Designing a minibinder against ferredoxin

The starting design is a 65-residue minibinder that lays its three strands, with help from its first helix and its tail, against a ferredoxin from the Terrabacteria group. All structures and outcomes here are computed, and experiments might show different effects on binding.

Target sequence, possibly one domain of the protein: MQKKAKSRGIAVNGQGGYERHILLCTGLRQSGDTCCPAEEGAKTWKYLGKRLKQLTQDGHNIYRTEVECLMFCRGGPLAVVYPEGTWYCHVTAEVCERIIQEHLLEGKPVEEFMFARNPFLKDL

Starting binder: FHHARFDPRFENLEEKVREAARSLPRRSAKLFELRDRDGREWSVLAVIERDGNLIWYPGPPLEEV

Modelled complex:
Amino acid sequence: MQKKAKSRGIAVNGQGGYERHILLCTGLRQSGDTCCPAEEGAKTWKYLGKRLKQLTQDGHNIYRTEVECLMFCRGGPLAVVYPEGTWYCHVTAEVCERIIQEHLLEGKPVEEFMFARNPFLKDL
Amino acid sequence: FHHARFDPRFENLEEKVREAARSLPRRSAKLFELRDRDGREWSVLAVIERDGNLIWYPGPPLEEV
Repeated sequence: MQKKAKSRGIAVNGQGGYERHILLCTGLRQSGDTCCPAEEGAKTWKYLGKRLKQLTQDGHNIYRTEVECLMFCRGGPLAVVYPEGTWYCHVTAEVCERIIQEHLLEGKPVEEFMFARNPFLKDL
Repeated sequence: FHHARFDPRFENLEEKVREAARSLPRRSAKLFELRDRDGREWSVLAVIERDGNLIWYPGPPLEEV
């Protein structure tokens, strides 16, 4: 039975989970804060899905989650990638492709669009 | 859900995360500031997936957001 990858989280020592997890905000803000145009987020989400489907065919296991609100007021679309805990702004399809190539595949955060990171990420 | 790449004490927050995120809709996420029993403050990204599954990760420090 081969359903374990989606429910197991981030891999530990290359085992039992996803290589990386990207969460993308594609939703419309409901408050007065305007951070992410929904149509731009939706375009990036579709692009990401197509690319990750291709990468899955190449043997990668990278998980994505669409969320409608991340509650931050930064230049959208917003994304965060774990395990590094790297938060990105202005994630257009073009920026998304850089994140795919550099961060999702090679583990190297794209610093140009990063606005925060988790300082206690460790290799255990 | 696995938290092995993060601080082990993070696992002790599960009940507080579930309580804080109780009213979050599916397909949404929110950053919470939570305090454990020892007074330690945590920044937590709680995520409710489409199927209702709760994921949580360490969030960035408050001064960075």

In the binder's sheet, Leu45, Val47 and Tyr57 cover the target's His21, Leu23, Tyr82 and Trp87, while Arg27 and Glu49 make polar contacts with the target's Glu66 and Tyr63. The binder's tail runs past the target's Pro119 and ends on its Phe72. Each round edits the template, meaning the best design so far, and is compared with it. Edited residues always belong to the binder, and the residues they touch to the target.

Round 1. We begin with Ile55Val+Tyr57Leu, both in the third strand. Ile55 only grazes the target's His21 and Tyr63, while Tyr57 rests against Ile10, His21 and Tyr82 and hydrogen-bonds to His21. The variant is predicted to bind much more weakly, and we keep the template. No reliable pose emerges, so there are no new contacts to read. Leucine has neither the flat ring nor the hydroxyl of tyrosine, which is a plausible cause, but the shorter side chain at 55 may share the blame.

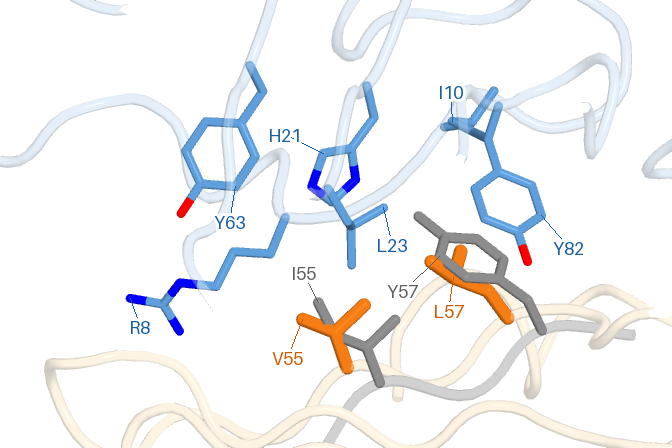
Ile55Val+Tyr57Leu near the target's His21, Tyr63 and Tyr82, with old side chains in gray, new ones in orange and target residues in blue. These views use one predicted model apiece and draw its polar contacts as dashes; some don't hold up in repeat predictions, and the text doesn't count them.

Round 2. Arg27Asp reverses a charge in the first strand, where the arginine forms a salt bridge with the target's Glu66. Predicted binding is about the same, and the template stays. The binder shifts: Asp27 hydrogen-bonds to the target's Tyr63, and the binder's Glu49, Tyr57 and Gly59 pick up contacts with the target's Arg8, Phe120 and Asn118, respectively. Either the salt bridge is worth little or these gains make up for it.

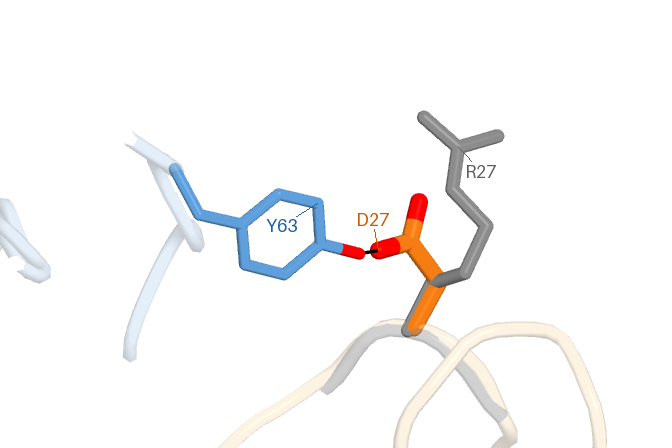
Arg27Asp beside the target's Tyr63, with the old binder laid onto the new pose.

Round 3. Ala29Val enlarges a first-strand residue that sits against the target's Val67. This design is predicted to bind more weakly, so we set it aside. The valine touches Leu23 as well as Val67, and the pose moves, bringing the binder's Tyr57 and Gly59 to the target's Phe120 and Asn118. The added contacts do not explain the loss, though a branched side chain may be awkward to fit here.

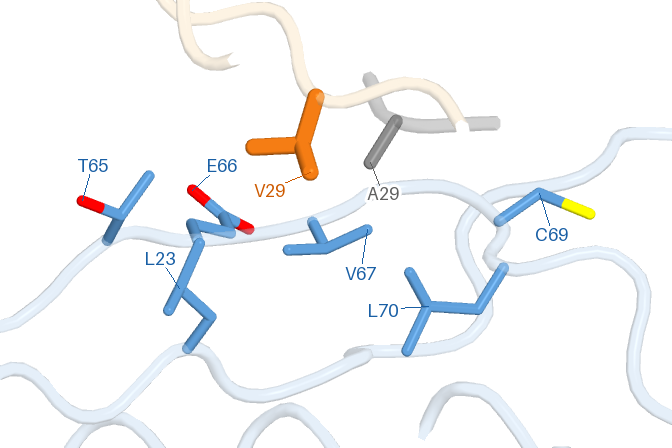
Ala29Val with the target's Leu23, Val67 and neighboring residues.

Round 4. Ile55Lys puts a positive charge on the third strand, where isoleucine brushes the target's His21 and Tyr63. The model predicts much weaker binding, and the edit is dropped. Lysine finds no lasting partner, the pose shifts, and the binder's Tyr57 stops packing against the target's His21. Light as its own contacts are, Ile55 probably provides a nonpolar setting that helps hold the tyrosine in place.

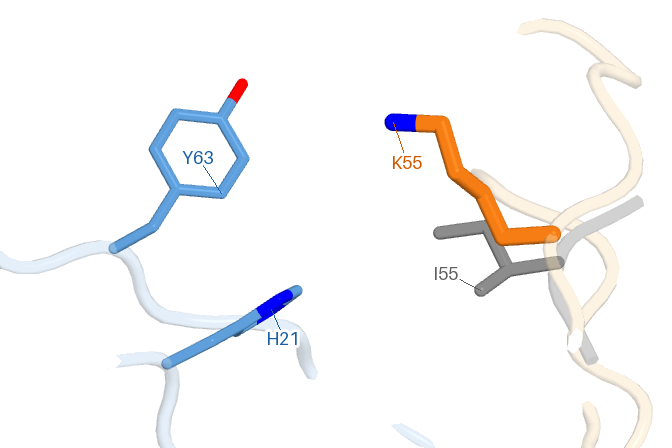
Ile55Lys near the target's His21 and Tyr63.

Round 5. Phe6Leu trims a side chain in the first helix that leans on the target's Tyr82 and Pro83. The result is predicted to bind more tightly and becomes the template. Leu6 now meets the target's Ile10, and the binder resettles. Its Ser43 and Pro60 gain backbone hydrogen bonds with the target's Asn118, and its Tyr57 reaches Phe120. In exchange, the binder's Pro58 gives up a backbone hydrogen bond to Tyr82, and its Pro60 leaves Trp87. The smaller residue seems to allow a better overall seating along the target's C-terminal stretch.

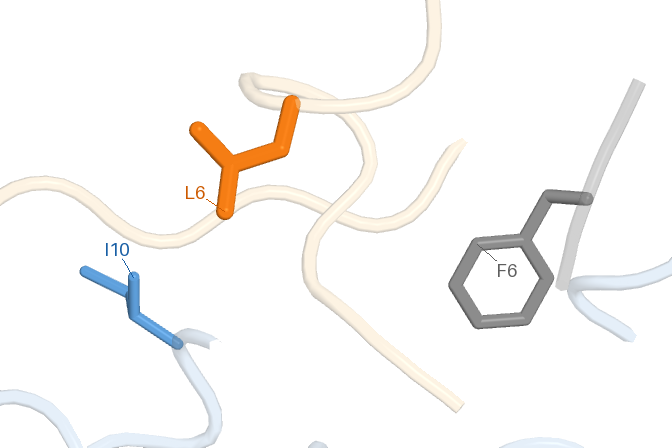
Phe6Leu beside the target's Ile10, with the old binder laid onto the new pose.

Round 6. Next comes Leu24Lys+Tyr57Asp. Leu24 lies in a loop with no consistent target contact, whereas Tyr57 hydrogen-bonds to the target's His21 and nestles among His21, Tyr82 and Phe120. Binding is predicted to be far weaker, and neither edit is kept. The model cannot place this binder with confidence. A short, charged aspartate would be a poor fit among those rings, although losing Leu24 could also disturb the binder's own fold.

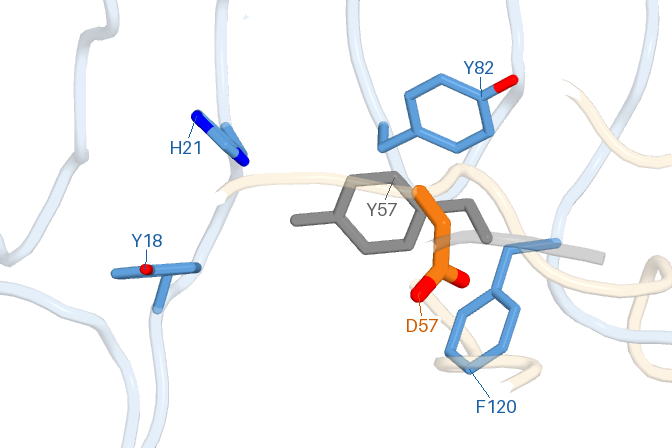
Tyr57Asp among the target's Tyr18, His21, Tyr82 and Phe120, with the variant laid onto the earlier design's pose.

Round 7. Pro58Ile+Val65Phe changes the third strand and the last residue. Pro58 touches the target's Phe120. In the current pose, Val65 lies against Met114, Phe115 and Arg117, sharing a backbone hydrogen bond with Phe115. Together the edits are predicted to tighten binding, and both enter the template. Ile58 pairs its backbone with that of the target's Leu121, while Phe65 keeps the valine's contacts and adds Ala116. Elsewhere, the binder's Asp7 and Ile55 gain the target's Leu124 and His21, while its Ala4, Ser43 and Leu45 lose contacts. Replacing proline frees a backbone NH for strand pairing, and phenylalanine covers more surface. Either could account for the gain.

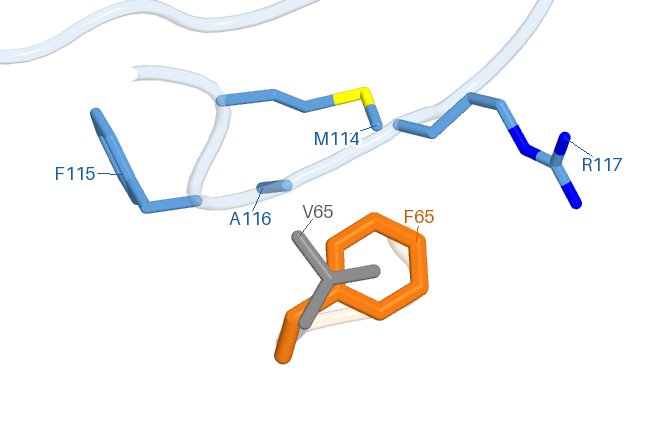
Val65Phe against the target's Met114, Phe115, Ala116 and Arg117.

Round 8. Pro61Thr replaces a proline in the tail that only skims the target's Arg117 and Asn118. We get a design predicted to bind more weakly, and it goes no further. Threonine skims the same residues, so contacts do not account for the difference. Proline restricts the backbone, and may hold the tail in a shape that suits the target.

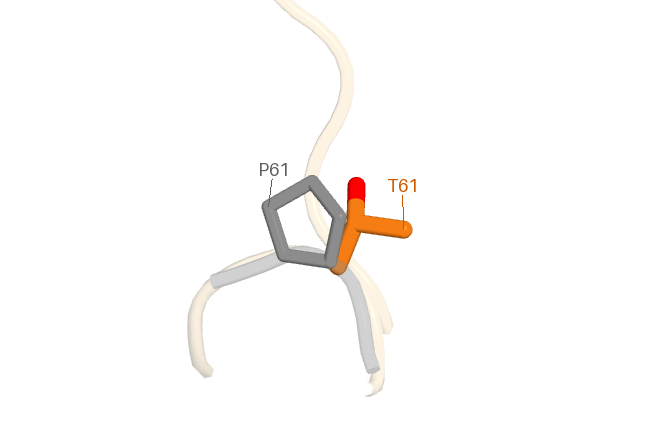
Pro61Thr, with no target residue close enough to be drawn.

Round 9. Now we take Phe1Asp+Arg27Ile. At the binder's N-terminus, Phe1 touches the target's Lys4 and Gly9, with a backbone hydrogen bond to Lys4. Arg27 forms salt bridges with Glu66 and Glu68, and pairs backbone to backbone with Glu68. Predicted binding hardly moves, leaving the template as it is. Asp1 has no stable contact, while Ile27 lies along the target's Glu66, Val67 and Glu68 and preserves the backbone bond. That bond may matter more than the charge.

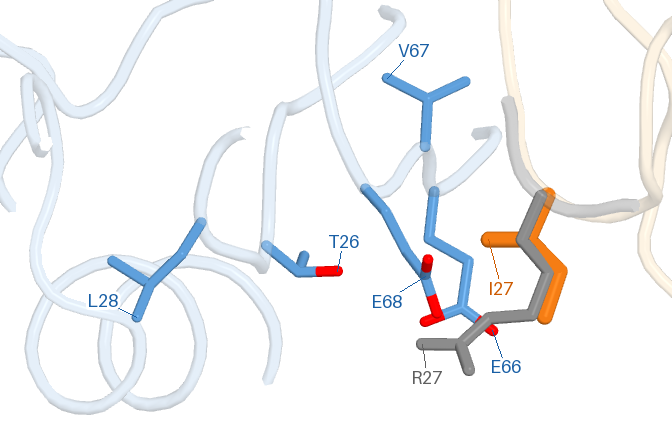
Arg27Ile beside the target's Glu66, Val67 and Glu68.

Round 10. Arg27Lys+Tyr57Thr edits the first and third strands. Arg27 bridges to the target's Glu66 and Glu68. Tyr57 contacts Ile10, His21, Tyr82 and Phe120, and hydrogen-bonds to Tyr18 and His21. This pair is predicted to bind more weakly and is not adopted. Lys27 retains the Glu66 salt bridge and the backbone bond to Glu68. Thr57 still touches Ile10, Tyr82 and Phe120 but loses His21 and the hydrogen bonds. The binder's Ile55 also leaves His21, while its Phe1 gains Ile10 and Phe120. Since position 27 has tolerated bigger changes, the uncovered histidine is the likelier cause.

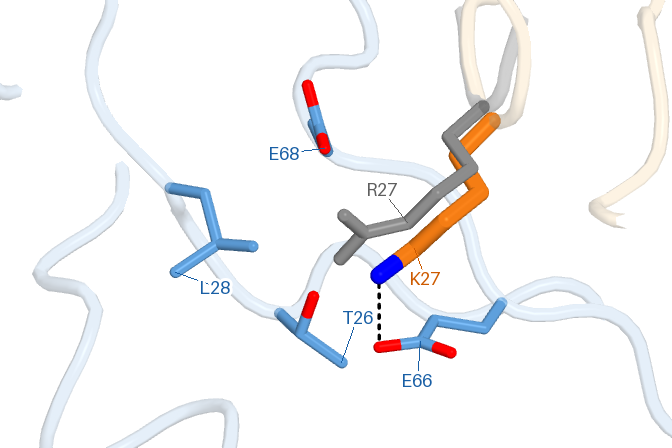
Arg27Lys near the target's Glu66 and Glu68.

Round 11. Here Arg27Ile stands alone, removing the side chain that bridges to the target's Glu66 and Glu68. The variant is predicted to bind about as tightly as the template, which we retain. Isoleucine again lines Glu66, Val67 and Glu68 with the backbone bond intact, and the binder's Val47 gains the target's Val67. Nonpolar packing apparently substitutes for the salt bridges. Comparison with round 9 suggests that Phe1Asp makes little difference.

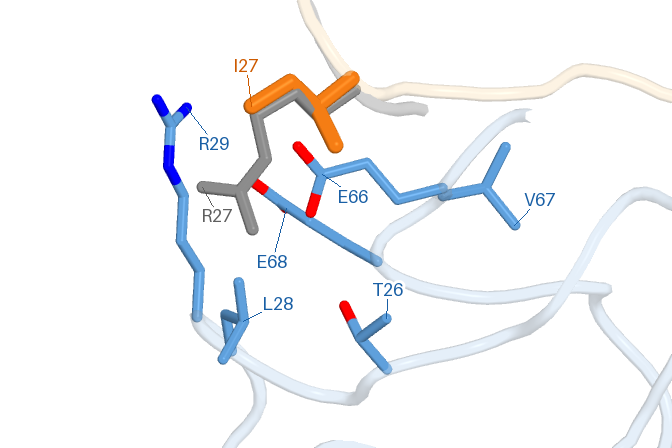
Arg27Ile with the target's Glu66, Val67, Glu68 and nearby Leu28.

Round 12. In Arg5Ile+Pro61Ala, the first-helix arginine has no regular target partner, and the proline sits at the fringe of the target's Arg117 and Asn118. Weaker binding is predicted, so the template holds. Ile5 finds no partner either, and Ala61 just brushes Arg117. The binder's Pro60 gains the target's Leu121, but its Arg50 loses a salt bridge to Glu66 and its Tyr57 a hydrogen bond to Tyr18. A looser tail would agree with round 8, though we cannot exclude a cost from Arg5Ile.

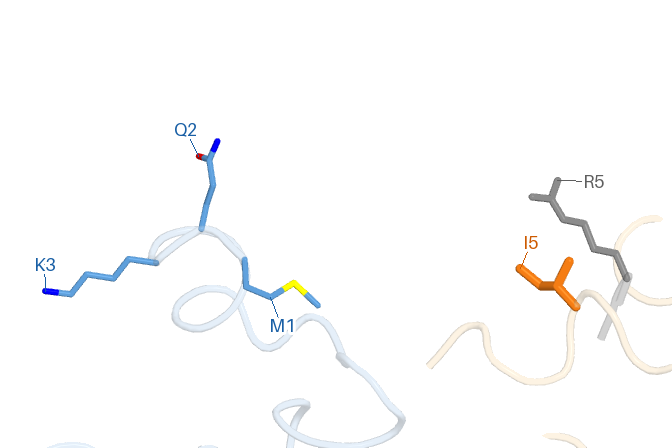
Arg5Ile near the target's Met1, Gln2 and Lys3.

Round 13. Arg5Leu+Glu49His pairs that same helix position with one in the second strand. Glu49 forms a salt bridge with the target's Arg8, hydrogen-bonds to Tyr63, and rests on Tyr63 and Thr65. The design is predicted to bind more weakly, and we discard it. Leu5 makes no lasting contact, and His49 keeps only Thr65. The binder's Asp7, Arg27 and Ile55 also lose interactions. Histidine probably cannot replace the carboxylate between Arg8 and Tyr63, but a nonpolar residue at 5 is common to this round and the previous one, and may contribute.

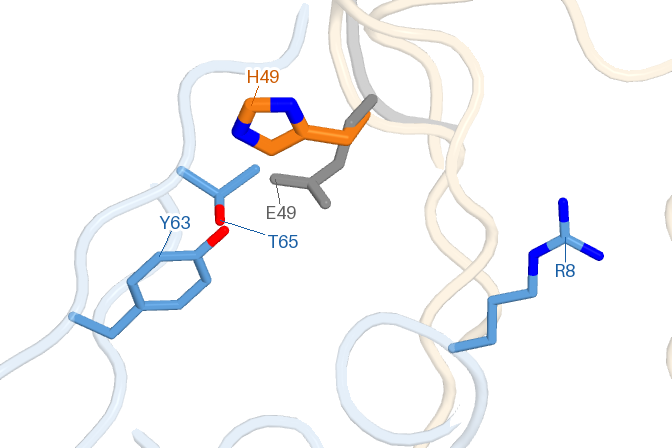
Glu49His beside the target's Arg8, Tyr63 and Thr65.

Round 14. Tyr57Phe+Glu63Gln removes a hydroxyl and a charge. Tyr57 hydrogen-bonds to the target's Tyr18 and His21 from within its aromatic cluster, and the tail's Glu63 holds Arg117 through both a salt bridge and a backbone bond. The prediction is for weaker binding, and the template is unchanged. Phe57 touches Ile10, His21, Leu23 and Tyr82, but loses Phe120 and the hydrogen bonds. Gln63 stays on Arg117 and keeps the backbone bond, without the salt bridge. The binder's Asp7 and Ile55 lose contacts too. Either missing polar group could be responsible.

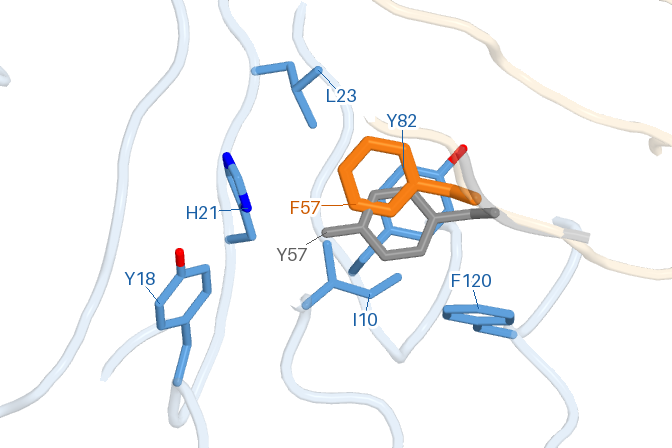
Tyr57Phe among the target's Tyr18, His21, Leu23, Tyr82 and Phe120.

Round 15. Arg27Lys+Ala29Ser returns to the first strand, where Arg27 engages the target's Glu66 and Glu68 and Ala29 now sits on Met71. Predicted binding is essentially unchanged, and we stay with the template. Lys27 keeps the Glu66 bridge and the backbone bond, while Ser29 remains on Met71 and hydrogen-bonds to the backbone of Cys69. The binder's Phe1 gains the target's Phe120 as its Leu62 loses Ala116. Both substitutions are mild, and the gains and losses seem to cancel. This also points to Tyr57Thr as the cost in round 10.

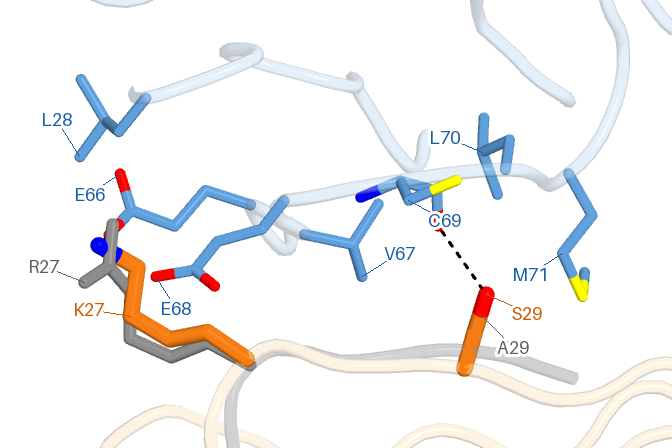
Arg27Lys+Ala29Ser along the target's Glu66 to Met71.

Round 16. Trp42Tyr+Glu64Met alters the second strand, where Trp42 rests on the target's Leu121, and the tail, where Glu64 forms a salt bridge with Arg74. This variant is predicted to bind more tightly and takes over as the template. Tyr42 stays on Leu121, while Met64 trades the salt bridge for packing against Phe72, Phe115 and Ala116. The binder's Pro60 gains the target's Leu121, though its Tyr57 loses the bond to Tyr18 and its Leu62 leaves Ala116. A flexible, nonpolar methionine plausibly suits this hydrophobic patch, but the two edits are not tested separately.

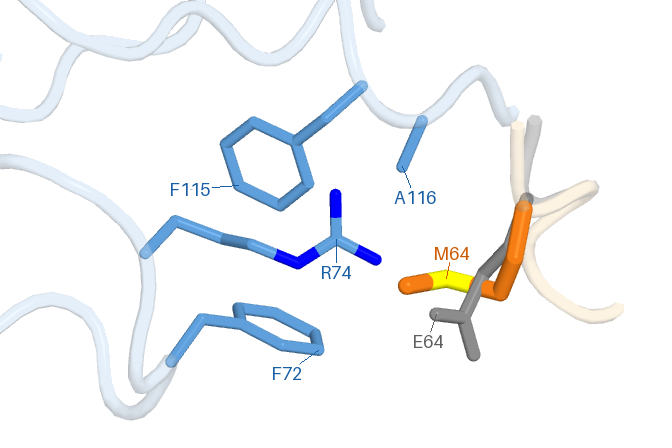
Glu64Met near the target's Phe72, Arg74, Phe115 and Ala116.

The best design overall is the one from round 16, carrying Phe6Leu+Trp42Tyr+Pro58Ile+Glu64Met+Val65Phe. It is predicted to bind much more tightly than the starting design, with a confidently modelled interface.

Final binder: FHHARLDPRFENLEEKVREAARSLPRRSAKLFELRDRDGREYSVLAVIERDGNLIWYIGPPLEMF

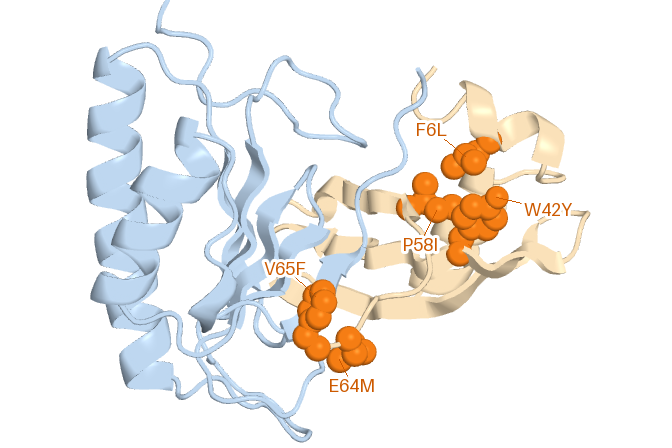
The whole final complex, with the target in pale blue, the binder in pale orange and side chains that differ from the start as orange spheres.

So what does this target want? The predictions favor a nonpolar sheet face, with the binder's Leu45 and Val47 covering the target's Tyr82, Trp87 and Leu23. They favor tyrosine at binder position 57, among the target's His21, Tyr82 and Phe120, with isoleucine beside it at 55. Every variant lacking that tyrosine is predicted to bind more weakly, although each carries a second edit. At the polar edges, the favored designs keep the binder's Glu49 on the target's Tyr63 and its Glu63 on the target's Arg117.

The predictions also favor backbone pairing, from binder positions 58, 63 and 65 to the target's Leu121, Arg117 and Phe115, and from position 27 to its Glu68, where the binder's side chain can vary widely. The preferred tail keeps proline at 61 and ends in large nonpolar residues, Met64 and Phe65, over the target's Phe72 and its Met114 to Arg117 stretch. In the binder's helix, leucine is preferred to phenylalanine at 6. The things to avoid, by these predictions, are lysine at binder position 55, a small or charged residue at 57, valine at 29, and loss of the proline at 61.